Editing a nanobody against a bacterial GFA family protein

The starting design was a 118-residue nanobody: QVQLVETGGGLVQAGGSLRLSCATSGFTKDVRLSGWYRQAPGKERELVASINRRGDLLYADSVKGRFTISRDNAKNTISLEMNSLKPDDTAVYYCNIEFVTNPAESNWGQGTQVTVSS

Its target was a bacterial GFA family protein: MAGLEHVAATLACRRWDSLDLAGLPPSAPRTCWCDLMSNEAQSMSQMSDKFAGGCLCGAVRFLATGTPKGVFWCHCQSCRRHSGAPVSVFVGFELDAYAVTKGEITKFKSSPGTTRGFCRTCDSTLTCEVDQLPTETHFHVGAFDEPATFEPAKHLFRNEQLPWLHLK

A model of the two together, with the target as the first chain:
Amino acid sequence: MAGLEHVAATLACRRWDSLDLAGLPPSAPRTCWCDLMSNEAQSMSQMSDKFAGGCLCGAVRFLATGTPKGVFWCHCQSCRRHSGAPVSVFVGFELDAYAVTKGEITKFKSSPGTTRGFCRTCDSTLTCEVDQLPTETHFHVGAFDEPATFEPAKHLFRNEQLPWLHLK
Amino acid sequence: QVQLVETGGGLVQAGGSLRLSCATSGFTKDVRLSGWYRQAPGKERELVASINRRGDLLYADSVKGRFTISRDNAKNTISLEMNSLKPDDTAVYYCNIEFVTNPAESNWGQGTQVTVSS
């Protein structure tokens, strides 16, 4: 039995102010436990559930709403080549959760099952859509007006990570 | 073949009202988003209003409170009721749908002109 000082009900809420529960099982705050369990995005929008973004030149804009499905690093070679960056961070939203509000995202089928979106005018990379996740669109984090909101929670294709890139 | 036919545009005095309608046909794919966009000369096409599969509505800030989008799935129509029209609302209005399985596919009608005189 857990000690009285940390009984399940109280223990669920005492550590909730720290999202970094390294080594701690889910003893997060009980009143906020459902929030913690739904915090796949790591960037819980407590003040806003609207996230605007777009390309460098302003010709393409979009608006995403609600809780992201996830935020993750992607180390794969295709993402490196498409973006020109050593790693990408993607923010996933359900298809029903976003709309293009200005212009149009140009799409390129980069391989079977993968479609990448960009601005035709300034070449900004904006989205990646994969058949394995057919209910989501993944936005490059740098396309959002407030990218600091979205902290990545996990790494995909870690075996392809560049050896000089040191991330936690 | 997807067909989108916009009707209801025209010339109207500022403060007036118009109702646009879009008849949709020629597809069996699931629609993720239905919407109205507009494009004034020399500007990018911009979202006016949209409805997703859950029925969530999105309006451009410039039209909130004045425009109402609705969808009738039985009649395959998307409507835009426009009230308190301003000269800045002058544009070609386009109906658009996006599919779940190929969101890159663009399906636009010919557009209908709305002109609001001062």

All structures were predicted, and each outcome came from comparing computed interfaces, with nothing measured. Numbering runs sequentially along each chain and follows no antibody scheme.

The nanobody's framework residues Y37, R45 and L47 hydrogen-bonded to the backbone of target V100, G103 and T101, respectively. Among its binding loops, CDR1 met target L95 and Y98, CDR2 met target E94 and D96, and CDR3 rested against target K107. Each step edited the template, meaning the best design so far.

1. L33D/N52T changed binder L33, which grazed target A99, and binder N52, which lay against target D96 and hydrogen-bonded to its backbone. With these edits, the binder was predicted to bind far worse. No reliable pose emerged, and this step could not separate the two effects.

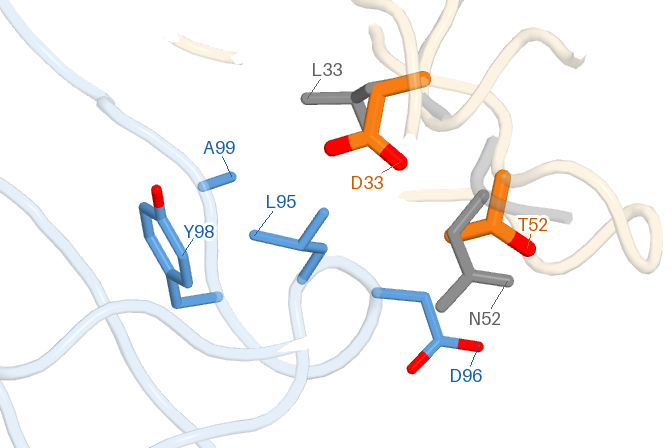
L33D/N52T, with old side chains in gray, new ones in orange, and target L95, D96, Y98 and A99 in blue. Each close-up shows one of several predicted models, with close polar atoms joined by dashes; the discussion ignores those that don't recur across predictions.

2. N52K/R53Y replaced two binder residues touching target D96: N52 with its hydrogen bond and R53 with its salt bridge. Swapped into the template, the pair severely impaired predicted binding. The binder could not be placed with confidence, perhaps because both links to that aspartate were disturbed.

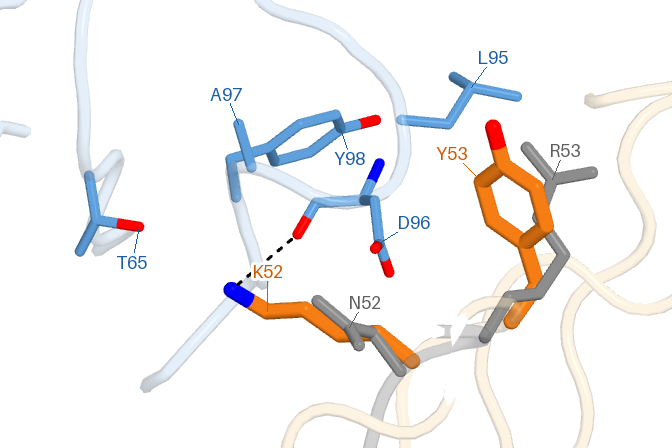
N52K/R53Y beside target T65, L95, D96, A97 and Y98.

3. F99S altered a binder CDR3 residue that had no consistent target contact. Predicted binding deteriorated versus the template. Serine made no lasting contact either, so the contacts did not explain the loss.

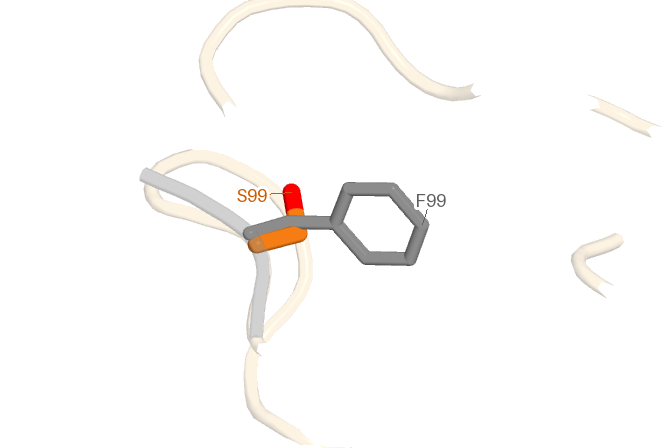
F99S, with no target residue near enough to draw.

4. S50W enlarged a binder CDR2 serine that did not steadily touch the target. With this edit, the binder was expected to bind far worse. No dependable pose remained, possibly because tryptophan crowded the neighboring interface residues.

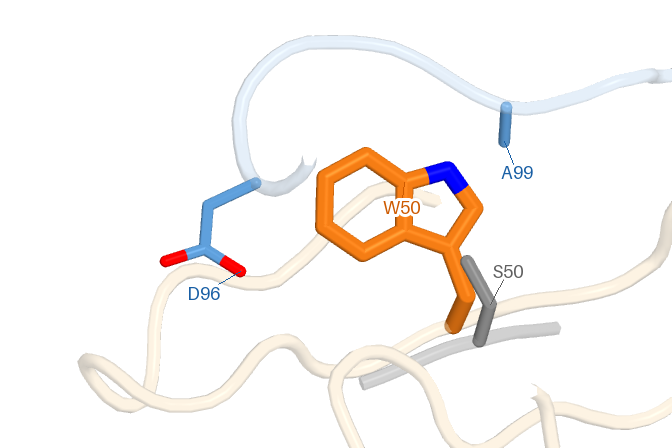
S50W beside target D96 and A99.

5. N52T alone replaced the binder asparagine bonded to the backbone of target D96. Swapped into the template, it sharply impaired modelled binding and left the pose uncertain. Threonine is polar too, but its short, branched side chain probably could not reproduce the amide's geometry. This edit could by itself account for step 1.

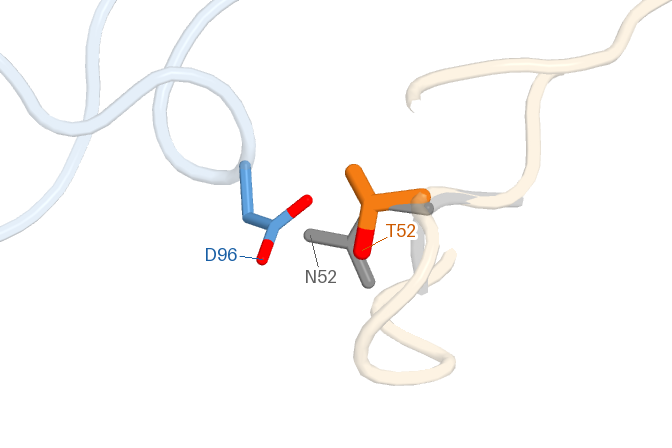
N52T laid onto the earlier design's pose, beside target D96.

6. L33G removed the binder side chain that brushed target A99. Predicted binding deteriorated greatly versus the template, and no convincing pose was found. So light a contact hardly explained this, but glycine may have loosened CDR1 or left a cavity.

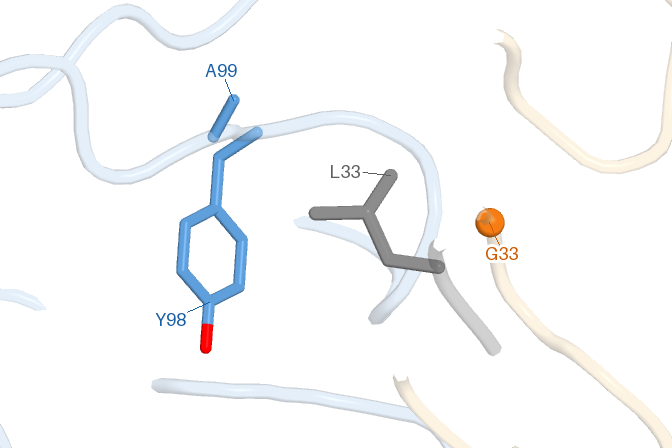
L33G beside target Y98 and A99.

7. R32I replaced a binder arginine that pressed against target L95 and Y98 and hydrogen-bonded to both backbones. With this edit, the binder was predicted to bind worse. Isoleucine rested on target L95 and D96, but its side chain could donate no hydrogen bonds. New links from binder R54 to target D96, and from binder N102 to target V130 and D131, apparently did not compensate.

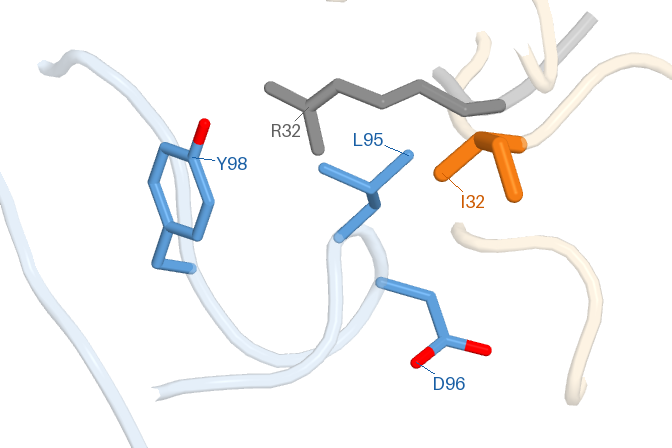
R32I beside target L95, D96 and Y98.

8. L33V/R53K shortened binder L33, which skimmed target A99, and binder R53, which formed a salt bridge with target D96. Swapped into the template, the pair greatly impaired predicted binding, giving no trustworthy pose. Hydrophobicity and charge were preserved, so reach or shape may have mattered at either position.

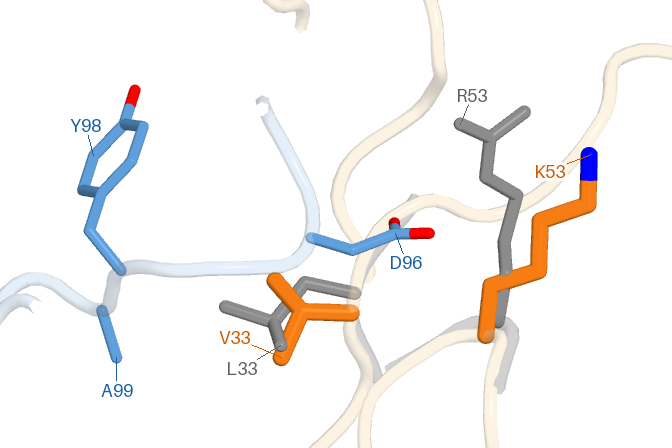
L33V/R53K beside target D96, Y98 and A99.

9. V100I/S106N changed binder V100, which grazed target L95, and binder S106, which had no steady partner. Predicted binding held about level versus the template. Isoleucine still only brushed target L95 and asparagine just reached target E104, probably too little to matter. The starting design remained the template.

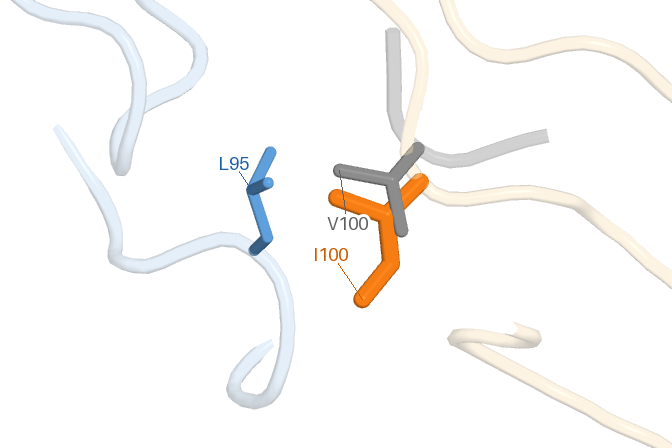
Binder edit V100I beside target L95.

10. P103R replaced a binder CDR3 proline in faint contact with target E129. With this edit, the binder was predicted to bind better, and it became the template. Arginine touched target K107 and E129 only lightly, leaving the cause unclear. A long, positive side chain may have suited the nearby acidic residues.

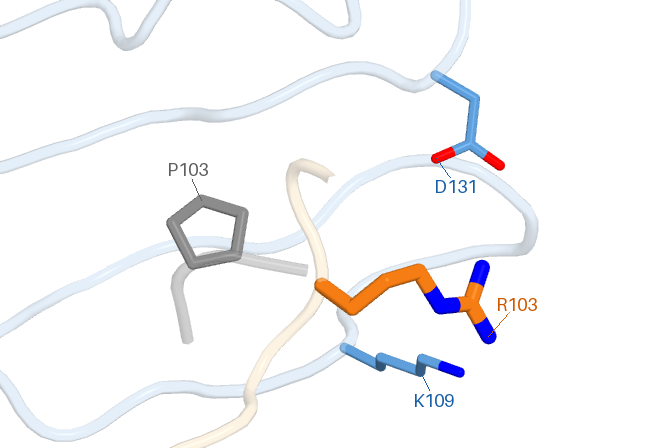
P103R, with the old binder laid onto the new pose, beside target K109 and D131.

11. L33R/A104G changed binder L33, now resting on target A99, and binder A104, which grazed target K107 and T115. Swapped into the template, the pair boosted predicted binding and was carried forward with P103R. Arginine kept the contact with target A99 and added hydrogen bonds to the backbone of target D96 and Y98. Glycine brushed target K107, while binder S106 lost a hydrogen bond to target E104. The new backbone bonds were a plausible cause, but neither edit was tried alone.

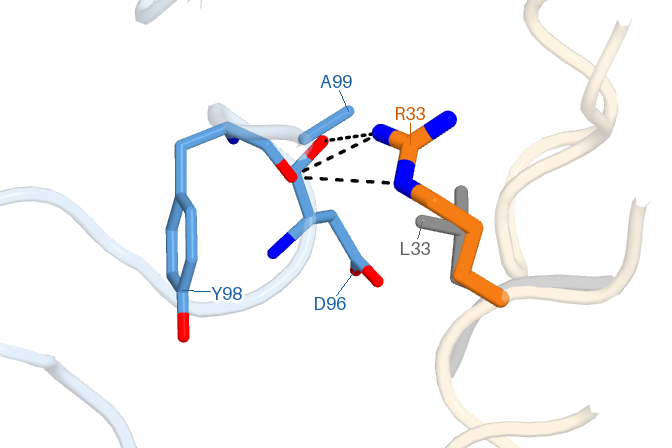
L33R beside target D96, Y98 and A99.

12. V100Y replaced the binder valine that now lay against target L95. Modelled binding held roughly steady versus the template, which was retained. Tyrosine met target L95 and D96, hydrogen-bonding to the latter, and binder N102 and R103 gained contacts. However, binder R33 and R53 lost their bonds to target D96, so gains and losses may have cancelled.

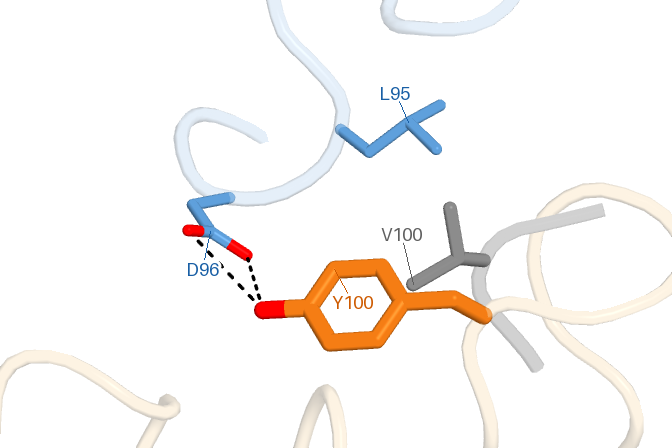
Binder edit V100Y beside target L95 and D96.

13. S106E changed the binder serine that lightly touched target E104. With this edit, the binder was expected to bind worse. The new glutamate sat close to target E104, suggesting repulsion between their negative charges.

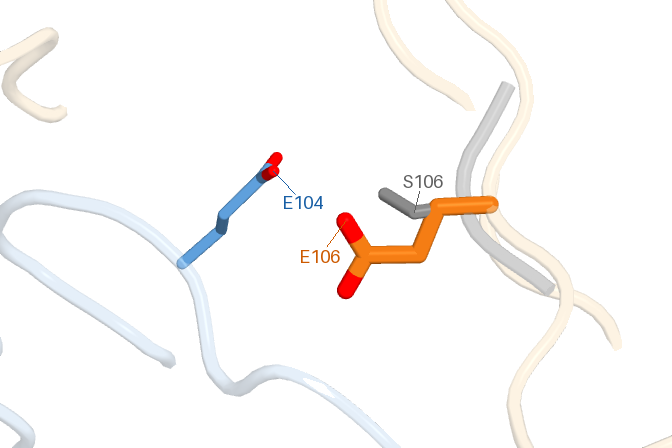
S106E beside target E104.

14. R54K replaced the binder arginine salt-bridged to target E94. Swapped into the template, it left predicted binding essentially unaltered and was not kept. Lysine preserved the bridge and leaned on target D96, while binder R103 gained hydrogen bonds to the backbone of target V130 and L133. Either positive side chain seemed adequate here.

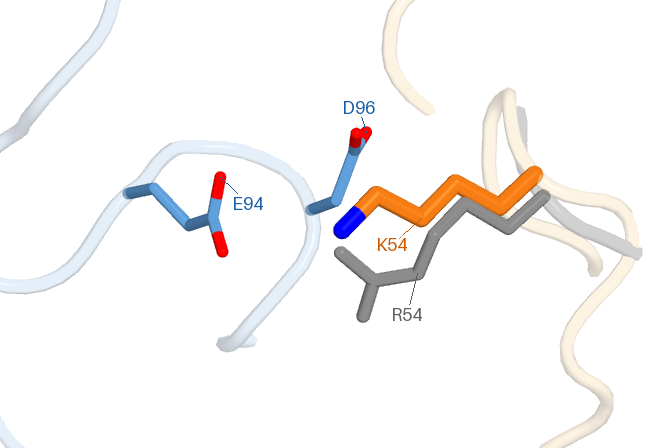
R54K beside target E94 and D96.

15. K29S altered a binder CDR1 lysine without a regular target contact. Predicted binding stayed about even with the template, which was retained. Serine found no partner either, consistent with a position outside the interface.

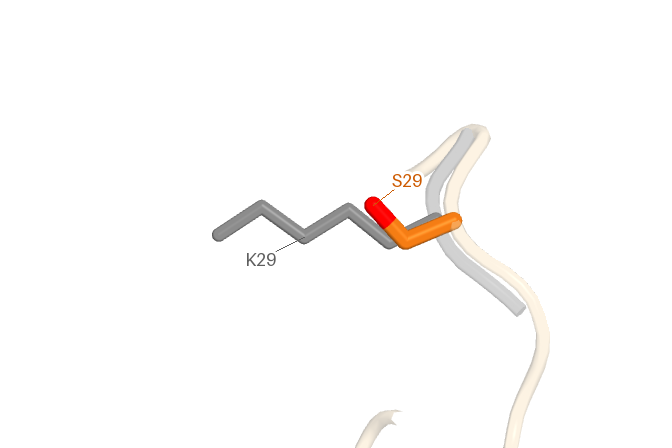
K29S, with no target residue near enough to draw.

16. R32Y/V100Y changed binder R32, bonded to the backbone of target L95 and Y98, and binder V100, which rested on target L95. With these edits, the binder was predicted to bind worse. The pose shifted, putting binder Y32 against target L95 and D96 and binder Y100 against target L95 and T135. The arginine's hydrogen bonds vanished, as did the one from binder Y37 to target V100. Steps 7 and 12 suggested R32Y as the likelier cause, though it was not isolated.

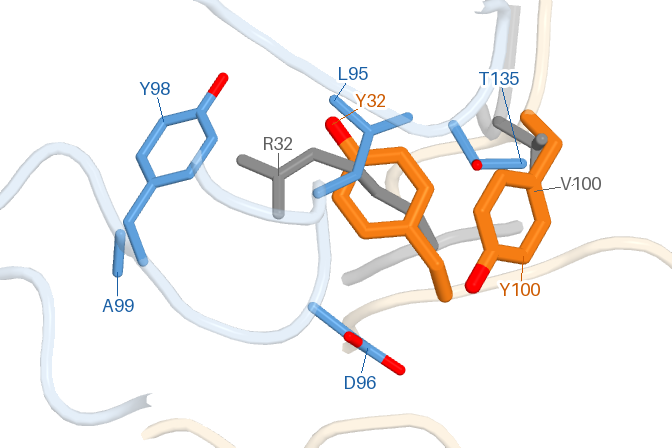
R32Y/V100Y beside target L95, D96, Y98, A99 and T135.

The best design carried L33R/P103R/A104G and was predicted, with a confident interface, to bind far better than the start: QVQLVETGGGLVQAGGSLRLSCATSGFTKDVRRSGWYRQAPGKERELVASINRRGDLLYADSVKGRFTISRDNAKNTISLEMNSLKPDDTAVYYCNIEFVTNRGESNWGQGTQVTVSS

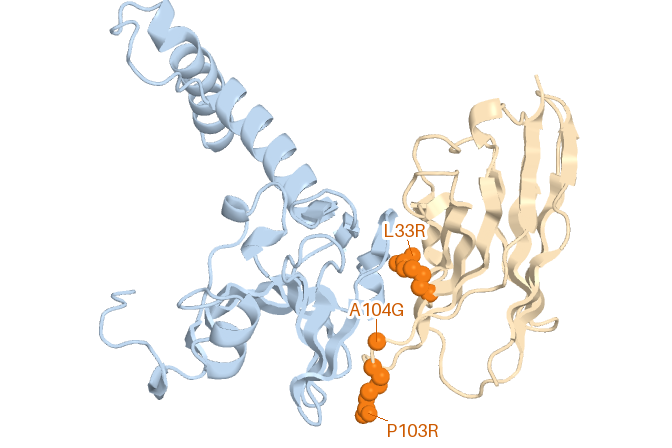
The final complex, with the target pale blue, the binder pale orange, and side chains changed by L33R/P103R/A104G as orange spheres.

Overall, the predictions favored hydrogen-bond donors that reached the backbone of target L95, D96 and Y98: arginine at binder position 32, asparagine at 52 and, on the evidence of a paired edit, arginine at 33. Positive side chains at binder positions 53 and 54 matched target D96 and E94, with lysine tolerated at 54. Arginine was also favored at binder position 103, where it ultimately formed a salt bridge with target D131 despite lying near target K109. Binder Y37, R45 and L47 supplied further backbone bonds but were never varied.

On the binder, the predictions argued against isoleucine and probably tyrosine at 32, glycine at 33, tryptophan at 50, threonine at 52, serine in place of F99, and a negative charge at 106 facing target E104.